Side-chain choices in a nanobody against a bacterial exonuclease

The target is a bacterial exonuclease: MKYCAYLDIETTGLSPFTGKLTVIGLYIEEGNDNGIMQLVGDEISSSKLIQMMKNITMLYTYNGARFDLPFIKAKLNVDLTQYCRHKDLMYACWQRNLYGGLKGVERQLGIERKLPDVDGRIAIELWHNYKRYGHRDSLARLLKYNEEDVLNLREIRERLNI

The starting binder is a nanobody, numbered sequentially along its chain: QVQLVESGGGMVQPGGSLRLSCAASGFLVFISRLSWVRRAPGKGPEWVSTISASGGTKDYADSVKGRFTISRDNAKNTLYLQMNSLKPEDTALYYCAKINVGARGDKIYWGQGTQVTVSS

Modelled complex:
């Protein structure tokens, strides 16, 4: 079986030297079937990530060539481009004069968010609230934010007709 | 053609235990988030528990926390609900559910349900 997937990570910071992976999210589709896979916190390992990549032939990200993939390589020593082809939708958007980051591109393409209040900074706070105080609602919100990011990558790809 | 087949329901006295199973087929089970939902007599659906595709993240309604445990066996395409310390208010038809997520709305697939009856 051959899958198309959309990847987004959550971290505690932008640098893999000082930050940690908190979520690796994948939206996976094949024909009319789809699903969301998320590795969270201590669940994240190279072996589990490689297992998740099984049968994925094409991986989409937004800015993943510069952020998600290098971060994963630094923390897990896994080069995802060895497992599948990769297309960074940010560059496809730039070629069509769509700028302003993921949320900016979403607005220009008419893609709405259910969690418009959450950004990368708030995502970090949600993780810390979960780890420090055990607030499971904070984890649920972080996971929903990550889920929305990967679903919206699929919407962007569709609107770009690629 | 999503198929979700629940089993393991029955009659039990308060304080008893039951283990529900849901056999899943017709979709990519291992990439799917799966849930238990119940419907008590004369009431609407009530979410009970959800488990991530990997099984690493589990969530529960407050009414069942500490008593119910959700689990899955992806090699067998099976979802489980271990129900302990059962109360009369747990009496319901229990459904296994699959949610296909989408930016324009979710689609929910249900099984036929298995009846759990808790009575003295």

All structures and binding outcomes here are computed predictions, and none is measured in an assay.

The first design carries R104F. Binder Arg104, in CDR3, sits near the like charge of target Arg159. The predicted verdict is neutral, so the starting design remains the current lead. Phe104 removes the repulsion but finds no steady partner, and binder Val101 loses contact with target Ile36.

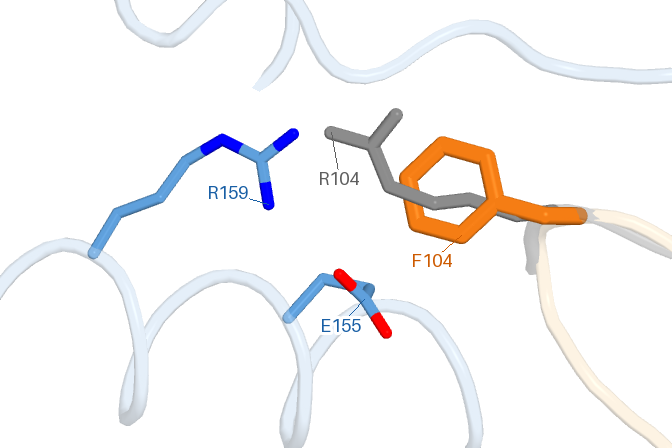
R104F beside target Glu155 and Arg159, with the old side chain gray, the new one orange and target residues blue. Each close-up shows one of several predicted models, with close polar atoms joined by dashes; some don't hold up in repeat predictions, and the text doesn't count them.

S54R changes a CDR2 serine that hydrogen-bonds to target Glu43. Predicted affinity improves greatly, and this design becomes the current lead. Arg54 forms a salt bridge with Glu43 and lies against target Met37 and Leu39, while binder Phe30 also reaches Met37. Covering this hydrophobic patch probably outweighs the repulsion from nearby target Lys48.

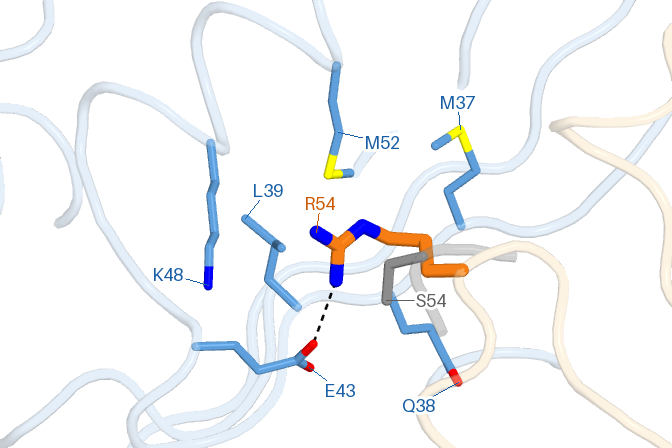
S54R with target Met37, Leu39, Glu43 and Lys48.

S32N/R104K alters Ser32 in CDR1, which grazes target Asn34, and Arg104, which in the current lead forms a salt bridge with target Glu155. Modelled binding is sharply diminished. No reliable complex emerges, and neither mutation can be blamed alone.

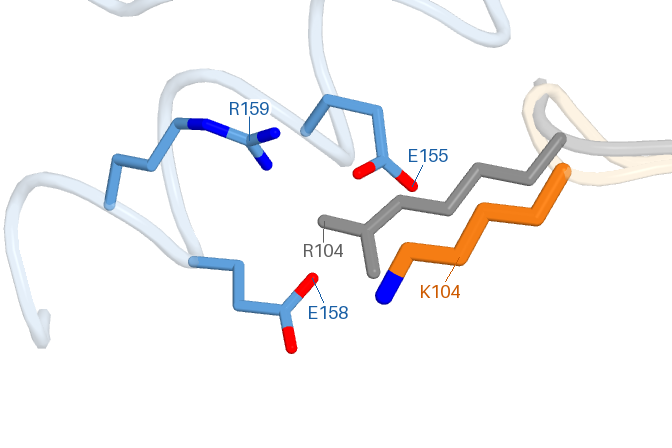
R104K with target Glu155, Glu158 and Arg159.

S32R changes only that serine beside target Asn34. With it, the binder is expected to bind far less avidly. Its placement is uncertain, but a long, charged side chain may simply lack room here.

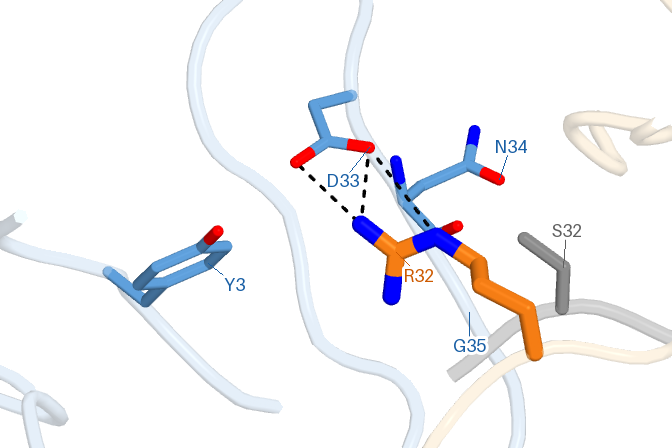
S32R with target Tyr3, Asp33, Asn34 and Gly35.

F27Y adds a hydroxyl to a CDR1 ring in marginal contact with target Asp33. Modelling suggests that the binder loses much of its affinity. Tyr27 meets target Tyr3 and hydrogen-bonds to the backbone of target Met52 and Lys54, but binder Leu28 loses its backbone hydrogen bond to Asp33, and binder Phe30 leaves target Met37. The new contacts seem to come at the expense of the loop's existing fit.

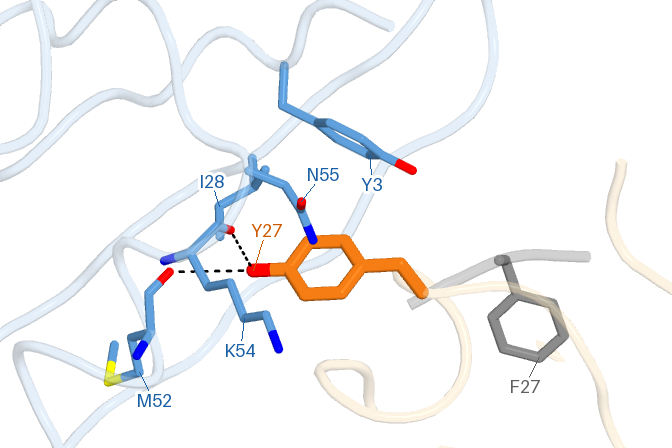
F27Y with target Tyr3, Met52 and Lys54, the old binder laid onto the new pose.

R104I replaces the arginine paired with target Glu155. The mutation is predicted to destabilize binding. Ile104 has no lasting contact, and binder Val101 again leaves target Ile36. Unlike the first design, this one gives up a salt bridge, which may explain the different outcomes.

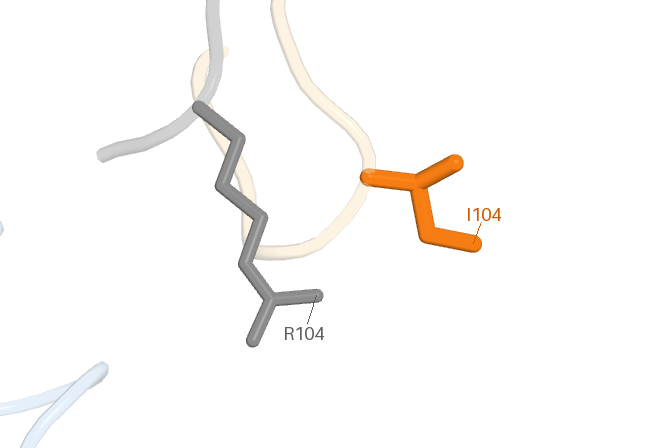
R104I, the old binder laid onto the new pose, with no target residue close enough to draw.

F27M/S32R changes two CDR1 residues that brush target Asp33 and Asn34, respectively. The computed verdict is a large loss. There is no dependable pose to inspect, and since S32R is very costly alone, we learn little about Met27.

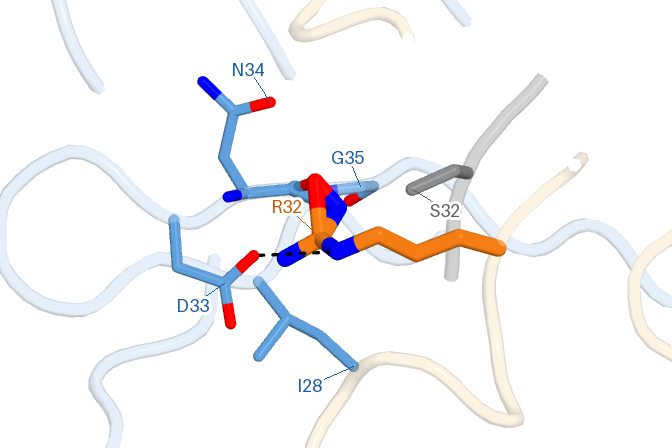
S32R with target Ile28, Asp33, Asn34 and Gly35.

V101N replaces a CDR3 valine resting against target Tyr27, Ile36 and Leu151. Predicted affinity declines steeply from the current lead. The binder cannot be placed with confidence, plausibly because a polar amide must shed water on this largely nonpolar surface and gets little in return.

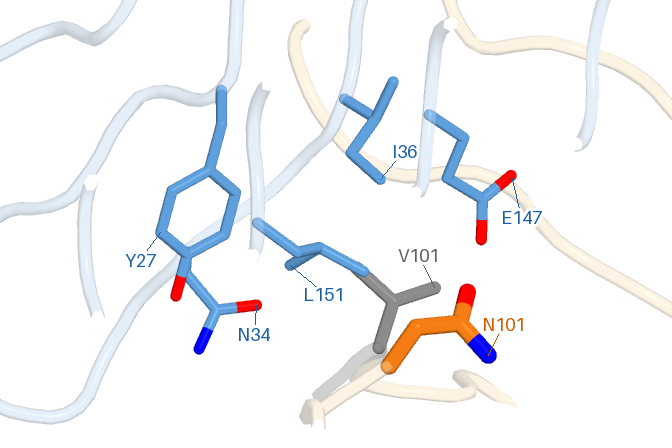
V101N with target Tyr27, Ile36 and Leu151.

G56N/V101F changes the same valine along with a CDR2 glycine that has no steady contact. Modelled binding is enhanced, and both mutations join S54R in the current lead. Asn56 hydrogen-bonds to target Glu43 and the backbone of target Gln38. Phe101 keeps the valine's partners, adds target Asn34 and Gly35, and makes a backbone hydrogen bond to Asn34. The polar bonds, the broader packing or both could account for the gain.

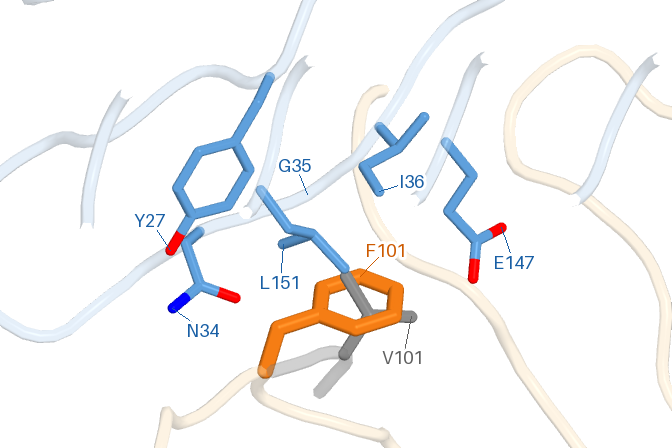
V101F with target Tyr27, Asn34, Gly35, Ile36 and Leu151.

I31W enlarges a CDR1 residue that contacts target Ile28, Asn34, Gly35 and Met37 and pairs backbone to backbone with target Ile36. The binder is expected to bind less avidly. Trp31 keeps the pairing and reaches target Leu26 and Met52, but binder Phe101 leaves Gly35 and binder Arg54 loses a hydrogen bond to the backbone of target Gln38. The bulky ring probably disturbs its neighbours.

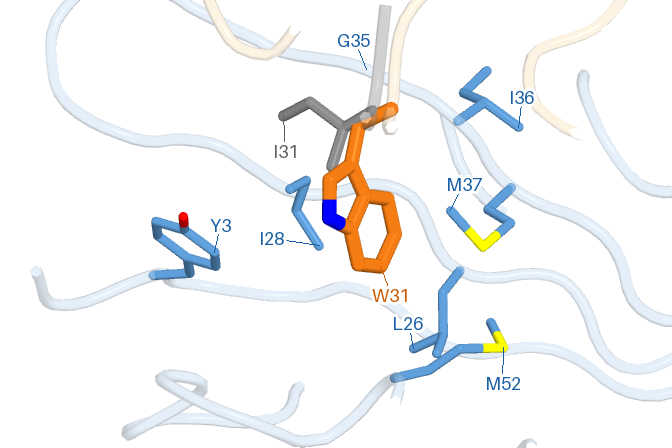
I31W with target Leu26, Ile28, Met37 and Met52.

In L28K/N100Q, the CDR1 leucine starts against target Tyr3, Glu30 and Asp33, and the CDR3 asparagine hydrogen-bonds to the backbone of target Asn32. Modelling suggests a large loss of affinity. Gln100 keeps that bond and Lys28 gains a salt bridge with Glu30, but Asp33 loses both its hydrogen bond to the binder's backbone and its salt bridge with binder Lys98. The new charge pair apparently cannot compensate, though the mutations' effects are not separated.

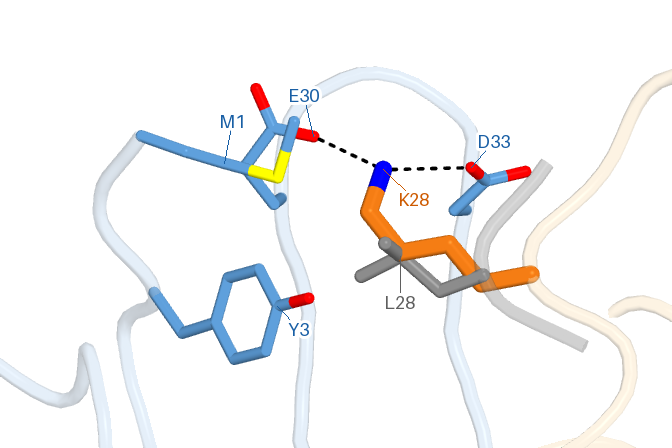
L28K with target Met1, Tyr3, Glu30 and Asp33.

S32P replaces the serine that now lightly touches target Asp33 and Asn34. It is predicted to be strongly destabilizing for binding. Pro32 holds no steady contact, the binder shifts, and its Leu28 loses the backbone bond to Asp33. Proline's constrained backbone may distort CDR1.

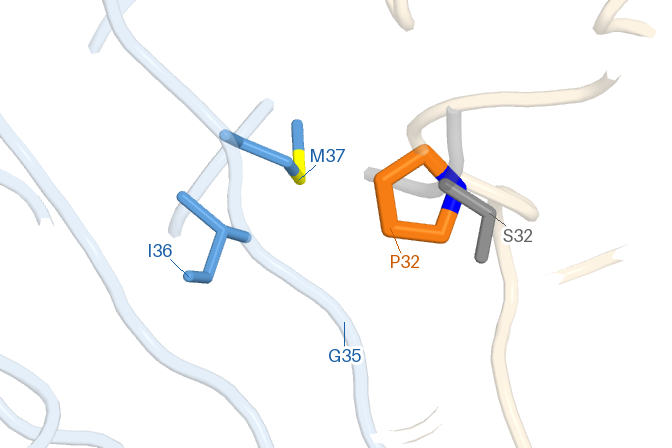
S32P with target Gly35, Ile36 and Met37, the old binder laid onto the new pose.

K98V/N100T changes the CDR3 lysine paired with target Asp33 and the asparagine bonded to the backbone of target Asn32. The computed verdict is a heavy loss. No trustworthy pose results. Valine cannot form the salt bridge, but either mutation could contribute.

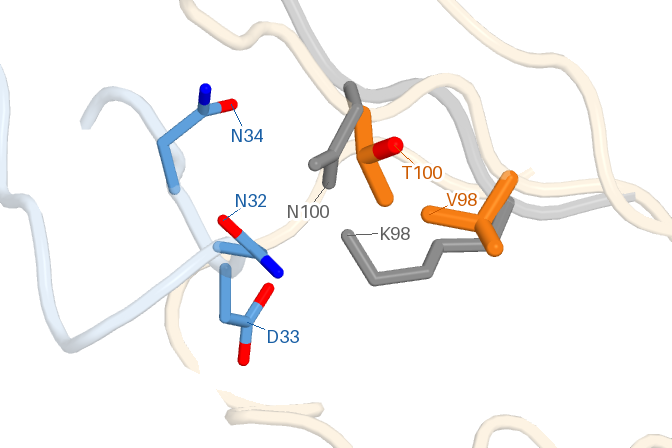
K98V/N100T with target Asn32, Asp33 and Asn34, the variant laid onto the earlier pose.

K98E reverses the charge facing target Asp33. Predicted affinity falls far below that of the current lead. The complex is again uncertain, but exchanging attraction for repulsion is a likely cause.

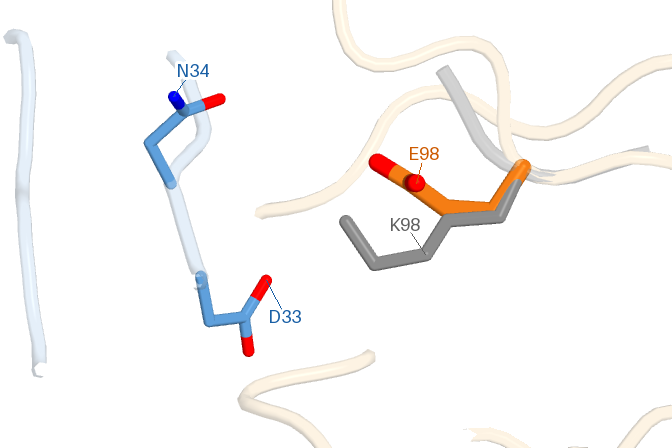
K98E with target Asp33 and Asn34, the variant laid onto the earlier pose.

R54L replaces the arginine that covers target Met37 and Leu39, bonds to target Gln38 and Glu43, and lies near target Lys48. Modelled binding is enhanced, and Leu54 enters the current lead. It keeps only the packing against Met37 and Leu39. This suggests that arginine's hydrocarbon stem was its main asset, and leucine supplies similar cover without a charge near Lys48.

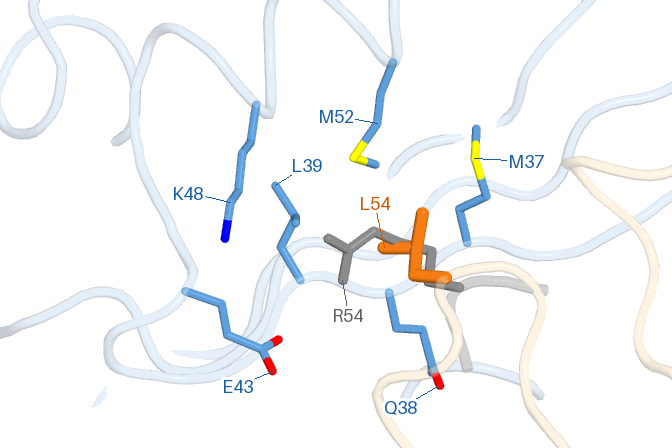
R54L with target Met37, Gln38, Leu39, Glu43 and Lys48.

L28H/L54F changes that new leucine together with binder Leu28, which touches target Tyr3 and bonds through its backbone to target Asp33. The binder is expected to bind much less avidly. His28 adds hydrogen bonds to target Tyr3 and Glu30, and Phe54 extends its packing to target Met52. These contacts do not explain the loss.

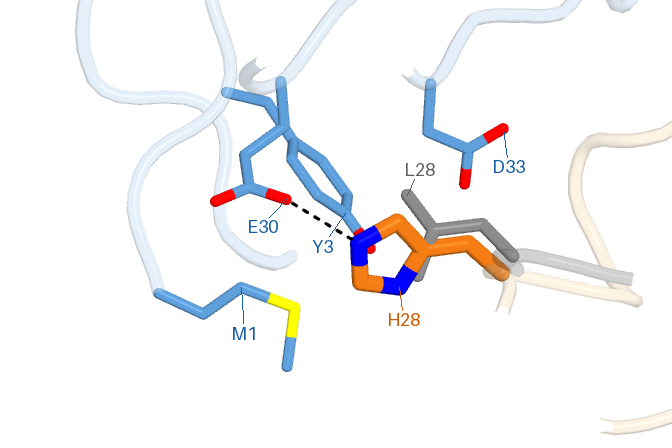
L28H with target Met1, Tyr3, Glu30 and Asp33.

I31Y/N56Y replaces the isoleucine lying on target Ile28, Asn34, Gly35 and Met37 and the asparagine bonded to target Gln38 and Glu43. Modelling suggests that affinity drops sharply. The binder shifts, with Tyr31 leaving Asn34 and Gly35 and reaching target Tyr3 and the backbone of target Lys54. Tyr56 rests on target Glu43 and Lys48 without the former hydrogen bonds. Either ring may be too large for the previous fit.

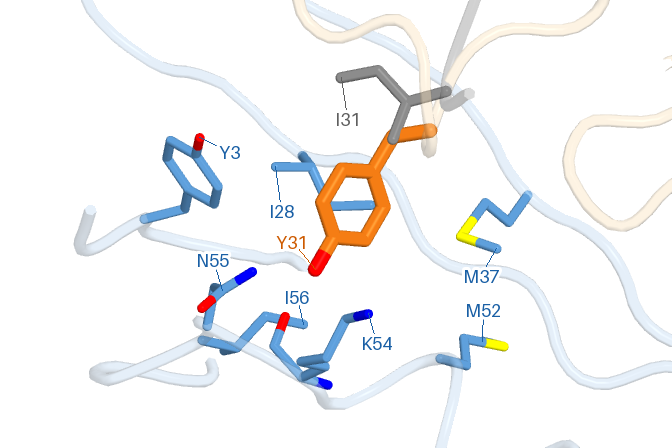
I31Y with target Tyr3, Ile28, Met37 and Lys54.

L28F/I31L changes the leucine on target Tyr3 and the same isoleucine. The pair is predicted to destabilize binding greatly. Phe28 adds packing against target Met1 and Asp33, but Leu31 loses target Asn34 and Gly35, and binder Phe101 also leaves Gly35. Isoleucine's branching may matter, although Phe28 could share responsibility.

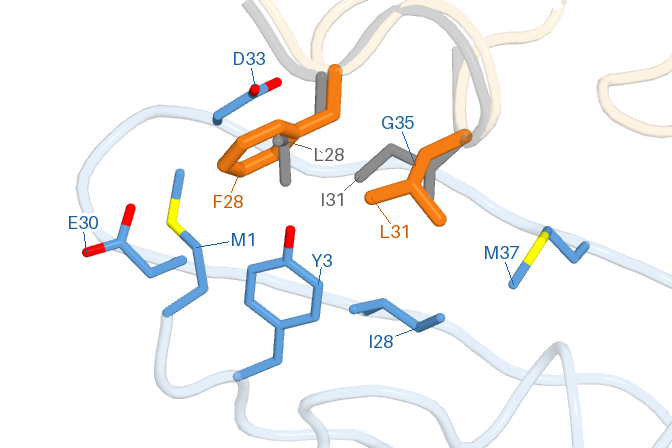
L28F/I31L with target Met1, Tyr3, Ile28, Asp33, Gly35 and Met37.

The best design overall is S54L/G56N/V101F, which has a confidently modelled interface and is predicted to bind far better than the start. Its sequence is: QVQLVESGGGMVQPGGSLRLSCAASGFLVFISRLSWVRRAPGKGPEWVSTISALGNTKDYADSVKGRFTISRDNAKNTLYLQMNSLKPEDTALYYCAKINFGARGDKIYWGQGTQVTVSS

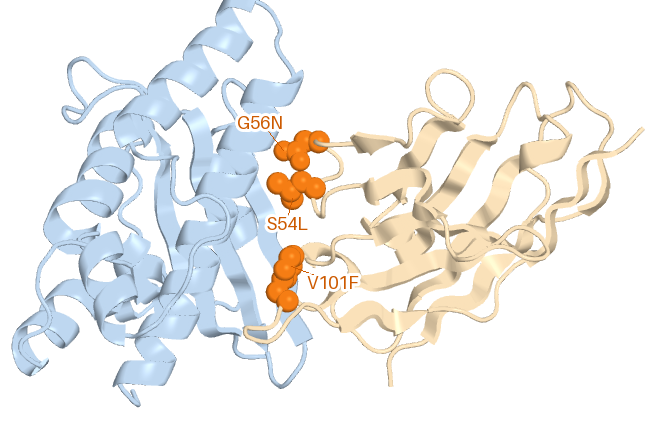
The final complex, with the target pale blue, the binder pale orange and the S54L/G56N/V101F side chains as orange spheres.

Against this target, the predictions favor hydrophobic cover on and around the strand running from its Asp33 to Val40. On the binder, that means leucine at 54 against target Met37 and Leu39, isoleucine at 31 against target Ile28 and Met37 with its backbone paired to target Ile36, and a nonpolar residue at 101 against target Tyr27, Ile36 and Leu151. Phenylalanine serves there in combination with binder Asn56, which hydrogen-bonds to target Gln38 and Glu43.

The favored design also keeps binder Leu28 on target Tyr3, a small serine at 32, and a positive Lys98 facing target Asp33. Binder Arg33 pairs with target Glu147 and binder Asn100 with the backbone of target Asn32, although neither is tested alone. The predictions argue against a negative charge at binder position 98, a polar amide at 101, arginine or proline at 32, tyrosine at 27 and large rings at 31. Extra contacts are a poor trade when they disturb the fit that CDR1 already has.